Mutational analysis of a nanobody against a phage gp6-like head-tail connector protein

The target is a phage gp6-like head-tail connector protein, with the sequence: MIDLSTVKQHCNIEIDFTDDDNLLNIYMKMAAQYVSNVTRRNLYYSTEDEDYKNDPQSLLVDELIIGAMLQLIGHWYENREAINIGNAASEIPITTNMLLQPYIIYGV

The starting nanobody, numbered sequentially along its chain, is: QVQLVESGGGLVQAGGSLRLSCAASGRTFSSGVMAWFRQAPGKEREFVAAVSWDGSTEYADSVKGRFTISRDNAKNTVFLQMNSLKPEDTAVYYCAADRFVLDWSSEIGYDYWGQGTQVTVSS

Structure prediction before any mutation:
């Protein structure tokens, strides 16, 4: 399970610095939704969930999914001020998508 | 459709106890986090307690030692046992739930909310 301390460590944020906690919460929800959209699967932390057991398109969050979600969160956090600086858009979606390729269900 | 329904609120004298329940339907949260928040008149909604799918818990400092959160995954239900109630515990108590919650104490992490149940503690 991804927790706040792990995300802060990944983003080089001090644990006791809380000013961006709400932003990180939003990025977490965005990361889960992004992975779900790309893979065409619904994400779960546990196989004991009844919805998981009944979902033919379920995806259990394993270490690779955690890694992909952390890369997304870290990318968005690093680029959170990019529009005001006028820099080009990030390229992280390509590497993140490579991590997710084995999990994609095609031909819905 | 996802629905959270709270029950068990009411009027109680200071020092008394209440047990709140929140039943979820339309989606299971046995792989996620279920939480209680409260809002007193004229104040912002504040975190009370949360429990995750693995049984880990978190409590606001103001309720530690007095309140106990628990869950029944078979019924998709979360409970809040409130003991040693004080007048400052008077509030509307809201149940919240989601599967991917990073900071359990922040309401922004929860998309699913109940309508609230009133708890009034008289002095």

All structures and outcomes here are computed, so each verdict comes from a model and not from an experiment.

1. The mutations Arg99Leu/Ser106Asp, both in CDR3, are predicted to impair binding. In the parent, the best design so far, Arg99 packs against target Tyr44 and forms a salt bridge with target Asp51, while Ser106 hydrogen bonds to target Asn22. Both replacements only graze the target, and binder Ser31 loses its backbone hydrogen bond to target Asp49. The lost charge pair is a plausible cause, although either mutation could be responsible.

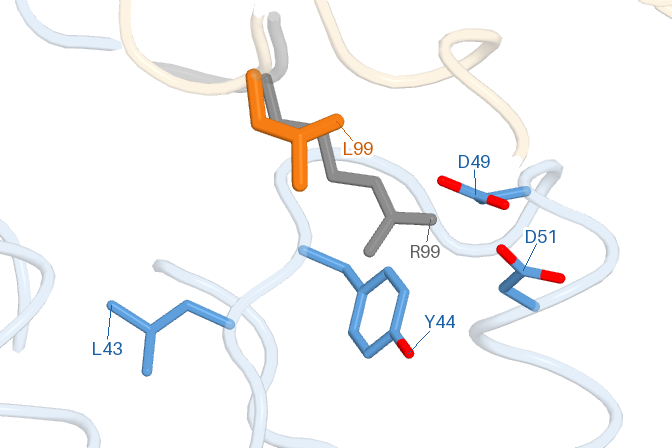
Arg99Leu near target Tyr44, Asp49 and Asp51, with the old side chain in gray, the new one in orange and target residues in blue. Only one of the repeated predictions is pictured each time, with dashes for its possible hydrogen bonds; the text follows the consensus of the predictions, so the two can differ.

2. With Ser30Tyr/Ser106Tyr, in CDR1 and CDR3, the nanobody is predicted to bind worse. Tyr30 packs on target Glu48 and Asp49, which serine scarcely reached, and Tyr106 trades the hydrogen bond to target Asn22 for packing on Asp21 and Asn22. Binder Arg99 gains a salt bridge to Asp49, but binder Ser31 loses packing and a backbone bond there, and binder Trp53 leaves target Tyr45. The added bulk may displace existing contacts.

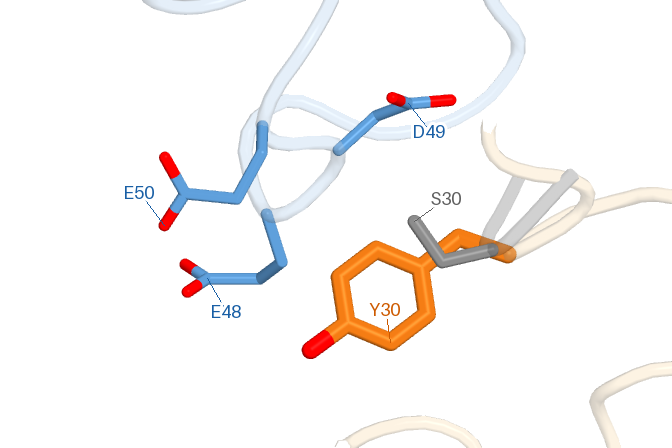
Ser30Tyr beside target Glu48, Asp49 and Glu50.

3. Phe100Trp, in CDR3, leaves predicted binding about the same. Tryptophan packs against the same target residues as phenylalanine: Met28, Ala32, Leu43, Tyr45 and Val61. This largely hydrophobic pocket seems to accept a larger aromatic ring without rewarding it, and the parent is kept.

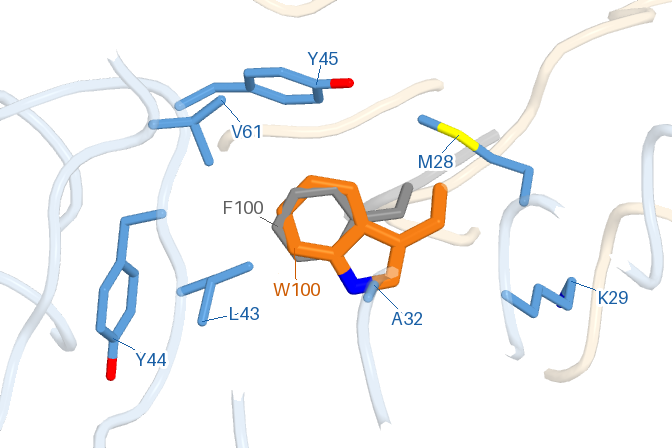
Phe100Trp among target Met28, Ala32, Leu43, Tyr45 and Val61.

4. By the model, Arg99Trp/Gly109Tyr makes the nanobody far less likely to bind. The variant has no reliable pose, so its contacts cannot be read. Tryptophan cannot reproduce the salt bridge from Arg99 to target Asp51, and tyrosine puts a large ring into CDR3 where glycine only brushed target Lys29. Either could unsettle the loop.

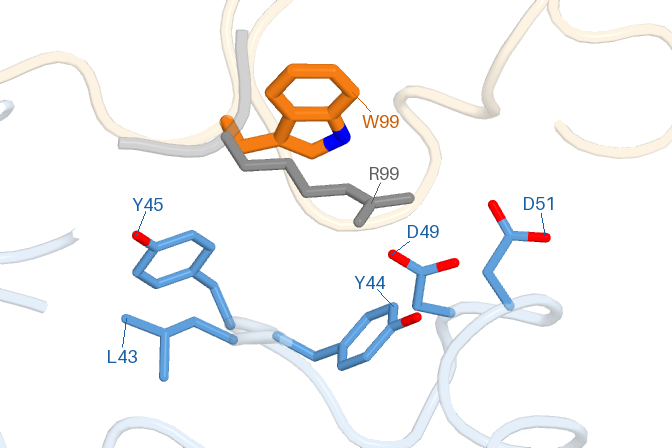
Arg99Trp with target Tyr44, Asp49 and Asp51.

5. Phe100Glu is predicted to bind worse than the parent. Glutamate still touches target Met28, Ala32 and Tyr45, and hydrogen bonds to the last, but it gives up Leu43 and Val61. Binder Arg99 gains contacts with target Tyr45 and Asp49, while binder Ser31 and Trp53 lose some of theirs. A new hydrogen bond probably cannot repay the cost of putting a charge in a hydrophobic pocket and leaving it partly empty.

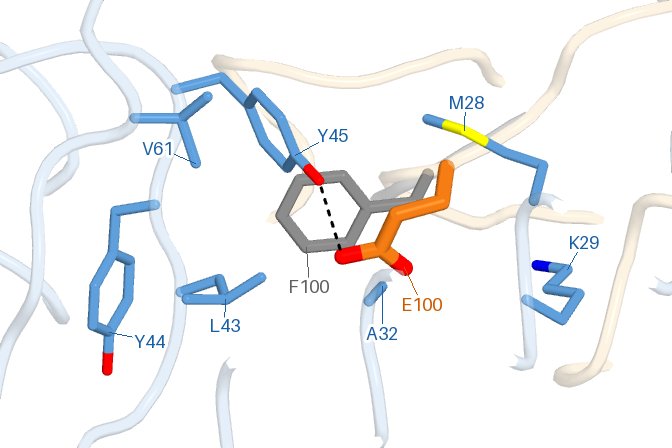
Phe100Glu among target Met28, Ala32, Leu43, Tyr45 and Val61.

6. Phe100Leu is predicted to impair binding. Leucine retains target Met28 and Tyr45 and adds a backbone hydrogen bond to Lys29, but no longer packs on Ala32, Leu43 or Val61. Binder Arg99 again gains contacts, as Ser31 loses a backbone bond and Trp53 leaves target Tyr45 and Ser46. Hydrophobicity alone thus appears insufficient, since only the aromatic side chains tried here span the pocket.

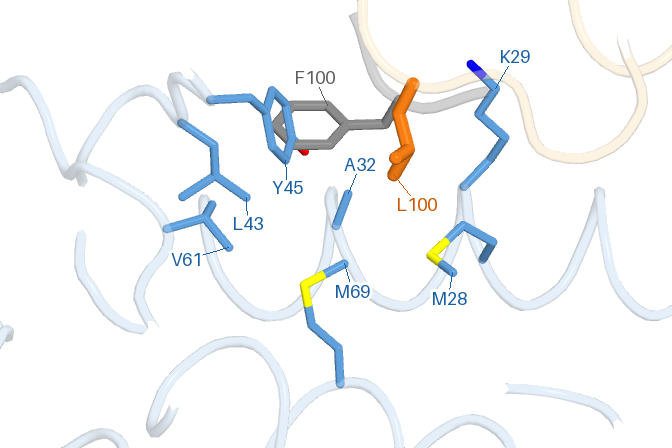
Phe100Leu with target Met28, Lys29, Ala32, Leu43, Tyr45 and Val61.

7. The pair Ser31Asp/Gly109Val is predicted to bind far worse, and the model cannot place it with confidence. In the parent, Ser31 of CDR1 packs on target Ser46 and Asp49 and bonds to Asp49 through both side chain and backbone. An aspartate there would face a like charge, while valine at 109 could restrict a CDR3 conformation that glycine allows. The two effects cannot be separated.

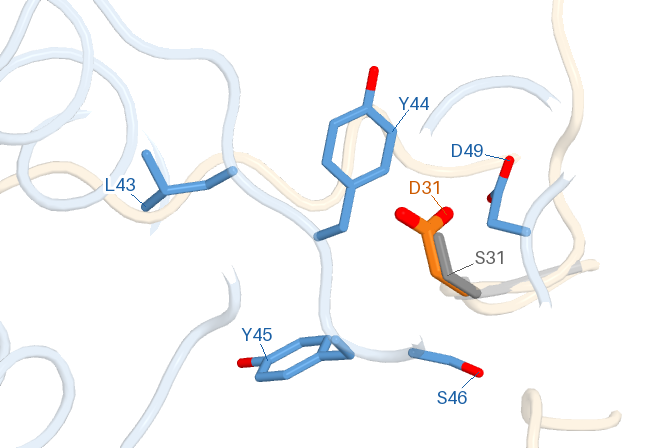
Ser31Asp, laid onto the parent's pose, near target Tyr45, Ser46 and Asp49.

8. Ser30Asn/Ser31Pro, at adjacent CDR1 positions, is predicted to impair binding severely. No dependable pose emerges. Ser30 had only marginal contact with target Glu48, Asp49 and Glu50, whereas Ser31 was hydrogen bonded to Asp49. Proline has neither a hydroxyl nor a backbone NH to donate, which makes it the likelier cause, though it is not tested alone.

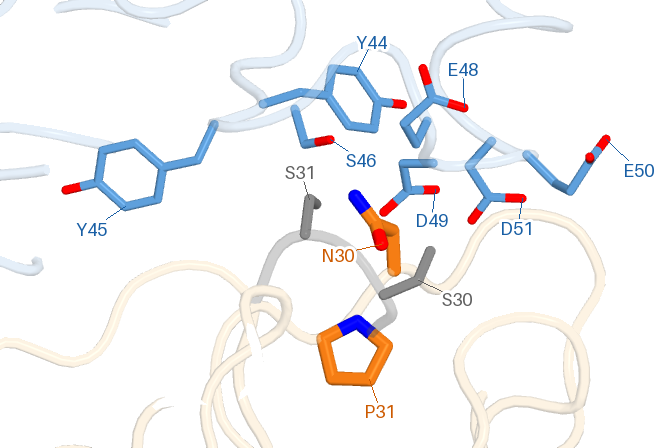
Ser30Asn/Ser31Pro, laid onto the parent's pose, near target Ser46, Glu48, Asp49 and Glu50.

9. Ser106Ala makes no appreciable difference to predicted binding. Alanine loses the hydrogen bond to target Asn22 and only skims Asn22 and Asn25. That bond therefore seems to contribute little, perhaps because water can satisfy the same groups. The parent stays unchanged.

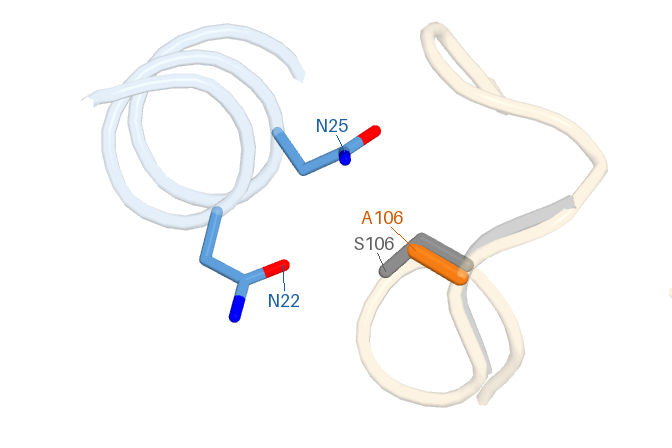
Ser106Ala beside target Asn22 and Asn25.

10. The Arg99Tyr variant is less likely to bind, by the model. Tyrosine preserves the packing on target Tyr44 and hydrogen bonds to target Asp51, and binder Ser30 gains a hydrogen bond to target Asp49. What disappears is the salt bridge. This single mutation suggests that positive charge matters at 99, consistent with the paired mutations of steps 1 and 4.

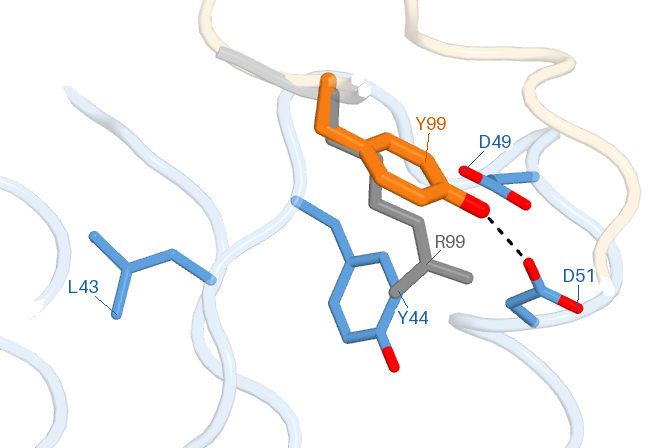
Arg99Tyr with target Tyr44, Asp49 and Asp51.

11. Thr28Arg, in CDR1, is predicted to bind worse. Threonine hydrogen bonds through its side chain to target Asp49 and Asp51. Arginine keeps the backbone bond to Asp51 and packs on Glu50 and Asp51, but loses both side-chain bonds and forms no salt bridge. New links from binder Ser30 and Arg99 to Asp49 do not compensate. Even on this acidic patch, a well-placed hydroxyl appears more useful than an extra positive charge.

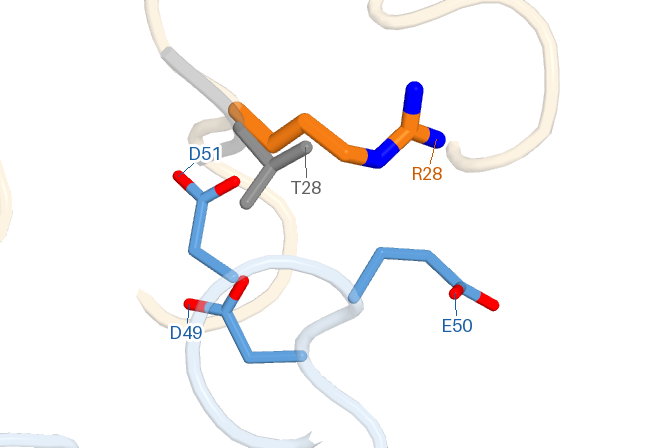
Thr28Arg beside target Asp49, Glu50 and Asp51.

12. Leu102Val/Ile108Thr, both in CDR3, is predicted to improve binding. Val102 keeps leucine's packing on target Ile2, Asp3, Leu4, Leu24, Asn25 and Met28, loses Val7, and adds a backbone hydrogen bond to Asn25. Where Ile108 packed on target Asn22 and Ile26, Thr108 hydrogen bonds to Asn22 and Asn25, still packs on Asn22, and makes a backbone bond to Lys29. Binder Asp111 also gains packing on Lys29. A hydroxyl suits these amides, and the shorter valine may let the loop settle closer, but neither mutation can be credited alone. Both are carried forward in the new parent.

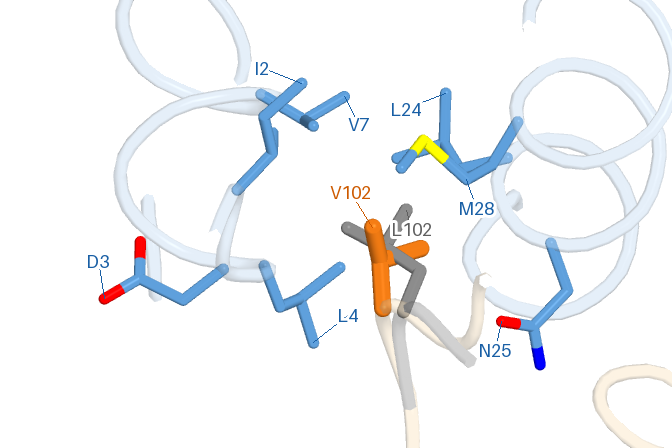
Leu102Val among target Ile2, Leu4, Val7, Leu24, Asn25 and Met28.

13. With Asp103Asn, in CDR3, predicted binding is essentially unchanged. Asparagine removes the like-charge approach to target Asp21, keeps the backbone hydrogen bond to Asn25, and gains a bond to Asn22 while losing packing on Leu4. The repulsion may be mild, or its relief may be offset by the lost packing. The mutation is not retained.

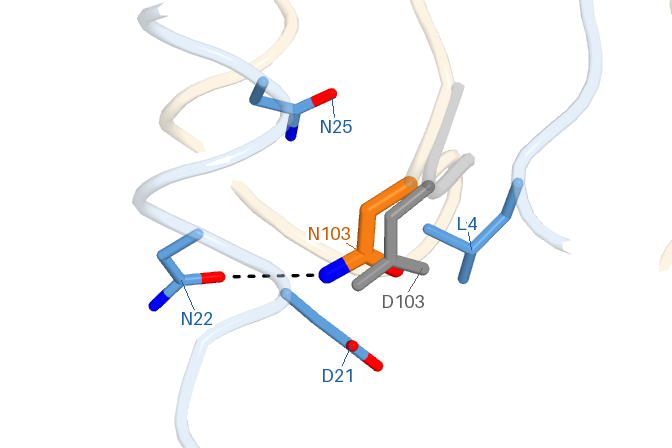
Asp103Asn near target Leu4, Asp21, Asn22 and Asn25.

14. The model predicts worse binding for Thr28Val/Asp111Gly. Valine resembles threonine in shape but lacks its hydroxyl, and the bonds to target Asp49 and Asp51 give way to packing on Glu50. Gly111, in CDR3, loses the salt bridge and packing with target Lys29. Binder Arg27, Ser30 and Arg99 find new partners in the acidic patch, while Ser52, Trp53 and Thr108 each lose a contact. Both mutations remove polar anchors, so either may account for the result.

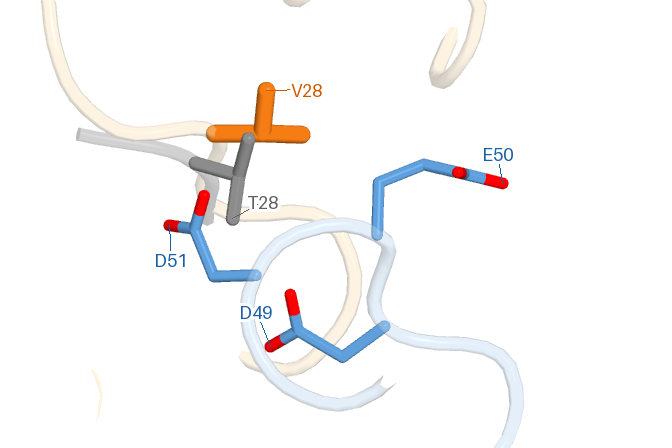
Thr28Val beside target Asp49, Glu50 and Asp51.

15. Ser106Arg is predicted to bind better. In place of serine's hydrogen bond to target Asn22, arginine packs on Asp21 and Asn22 and forms a salt bridge with Asp21. Tyrosine packed on the same residues in step 2 without an overall gain, albeit alongside another mutation, so the complementary charge is the likely benefit. This variant becomes the parent.

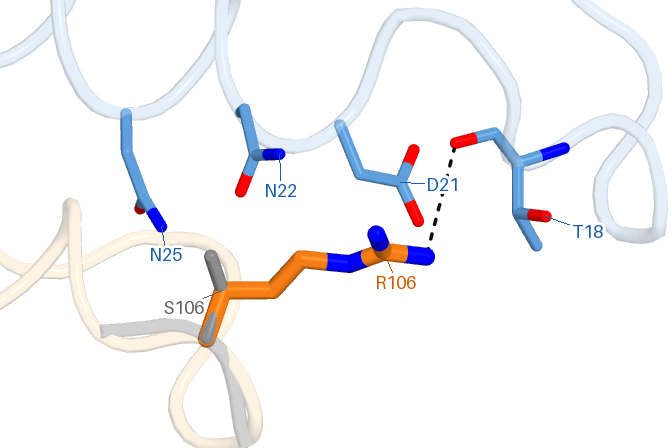
Ser106Arg with target Thr18, Asp21, Asn22 and Asn25.

16. Arg27Lys/Asp103Leu is far less likely to bind, by the model, and yields no trustworthy pose. Arg27, in CDR1, had only fleeting contact with target Asp51, and lysine conserves its charge. Asp103 packed on target Leu4 and made a backbone bond to Asn25, close to Asp21. A hydrophobic leucine in this partly polar setting is the more suspect change, but the pair does not establish that.

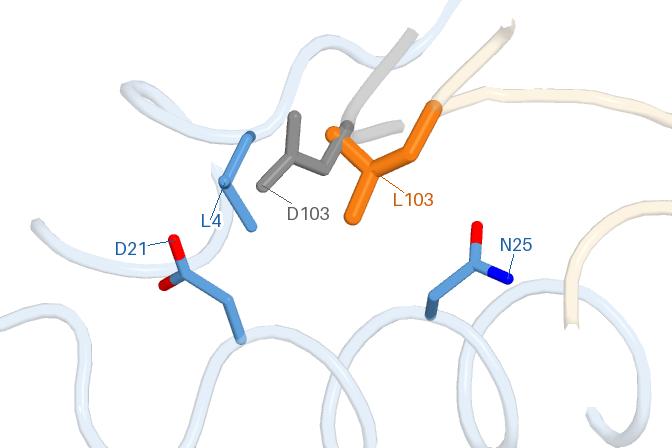
Asp103Leu near target Leu4, Asp21 and Asn25.

17. Arg106Asn is predicted to impair binding. Asparagine restores a hydrogen bond to target Asn22 but gives up arginine's packing and its salt bridge with Asp21, and binder Phe100 loses contact with target Val61. Together with steps 9 and 15, this suggests that pairing with Asp21 is worth more at this position than bonding to Asn22.

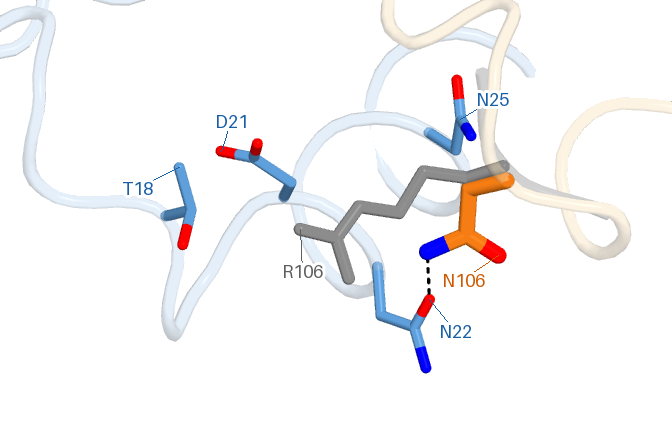
Arg106Asn with target Thr18, Asp21, Asn22 and Asn25.

18. For Phe100Leu/Val102Ser, the model predicts far worse binding and finds no convincing pose. Leucine at 100 was already unfavorable in step 6. Serine now also replaces a valine that packs on target Ile2, Leu4, Val7, Leu24, Asn25 and Met28 in this parent. Shrinking both hydrophobic anchors probably leaves CDR3 too little to hold, although serine's own share is not isolated.

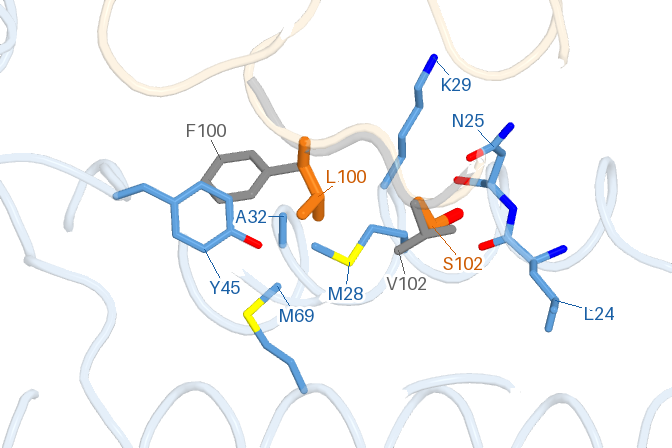
Phe100Leu/Val102Ser, laid onto the parent's pose, near target Leu24, Asn25, Met28, Ala32 and Tyr45.

19. Asp103Pro is predicted to impair binding greatly, leaving the pose unresolved. Since asparagine was tolerated here, loss of the negative charge is an unlikely explanation. Proline restricts the backbone and removes its NH, so it may break the backbone hydrogen bond to target Asn25, which both aspartate and asparagine make, or distort the loop beside binder Val102.

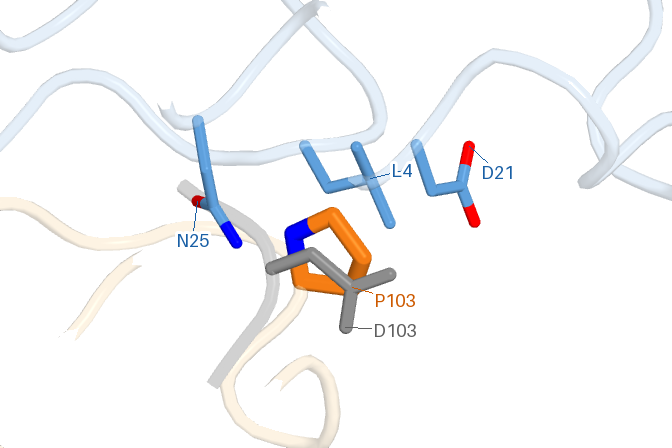
Asp103Pro, laid onto the parent's pose, near target Leu4, Asp21 and Asn25.

The best design overall is that of step 15, carrying Leu102Val/Ser106Arg/Ile108Thr. It is predicted to bind far better than the starting nanobody, although confidence in its modelled interface is only moderate.

Its sequence is: QVQLVESGGGLVQAGGSLRLSCAASGRTFSSGVMAWFRQAPGKEREFVAAVSWDGSTEYADSVKGRFTISRDNAKNTVFLQMNSLKPEDTAVYYCAADRFVVDWSRETGYDYWGQGTQVTVSS

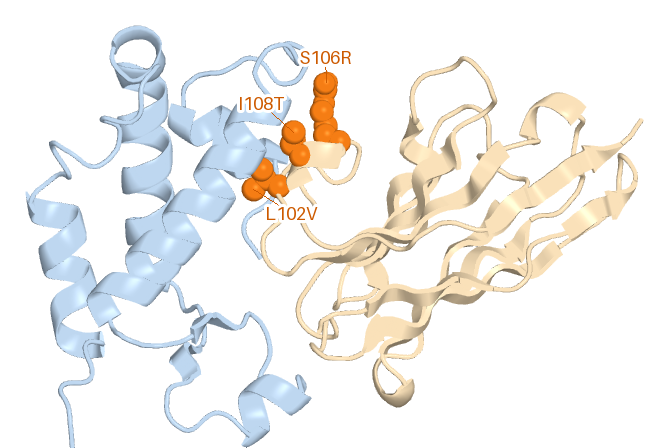
The whole final complex, with the target in pale blue, the binder in pale orange and the side chains that differ from the start as orange spheres.

Against this target, the predictions favor a CDR3 with two hydrophobic anchors. Binder position 100 needs an aromatic ring, phenylalanine or tryptophan, to span the pocket of target Met28, Ala32, Leu43, Tyr45 and Val61; leucine and glutamate fall short. Position 102 suits an aliphatic residue against target Ile2, Leu4, Leu24 and Met28, with valine favored when accompanied by Thr108, whose hydroxyl meets target Asn22 and Asn25.

Around these anchors, the model favors specifically paired charges: binder Arg99 with target Asp51, and binder Arg106 with target Asp21. Binder Asp98 and Asp111 pair with target Lys29, though neither is tested alone. In CDR1, the small hydroxyl residues Thr28 and Ser31 are best kept for their hydrogen bonds to the target's acidic patch at Asp49 and Asp51. Position 103 accepts aspartate or asparagine, both of which keep the backbone bond to target Asn25.

The predictions argue against proline at 103, neutral replacements for either paired arginine, and arginine at 28, where it costs hydrogen bonds without forming a salt bridge. On the weaker evidence of paired mutations, they also discourage aspartate or proline at 31, serine at 102, leucine at 103, and larger residues in place of Gly109.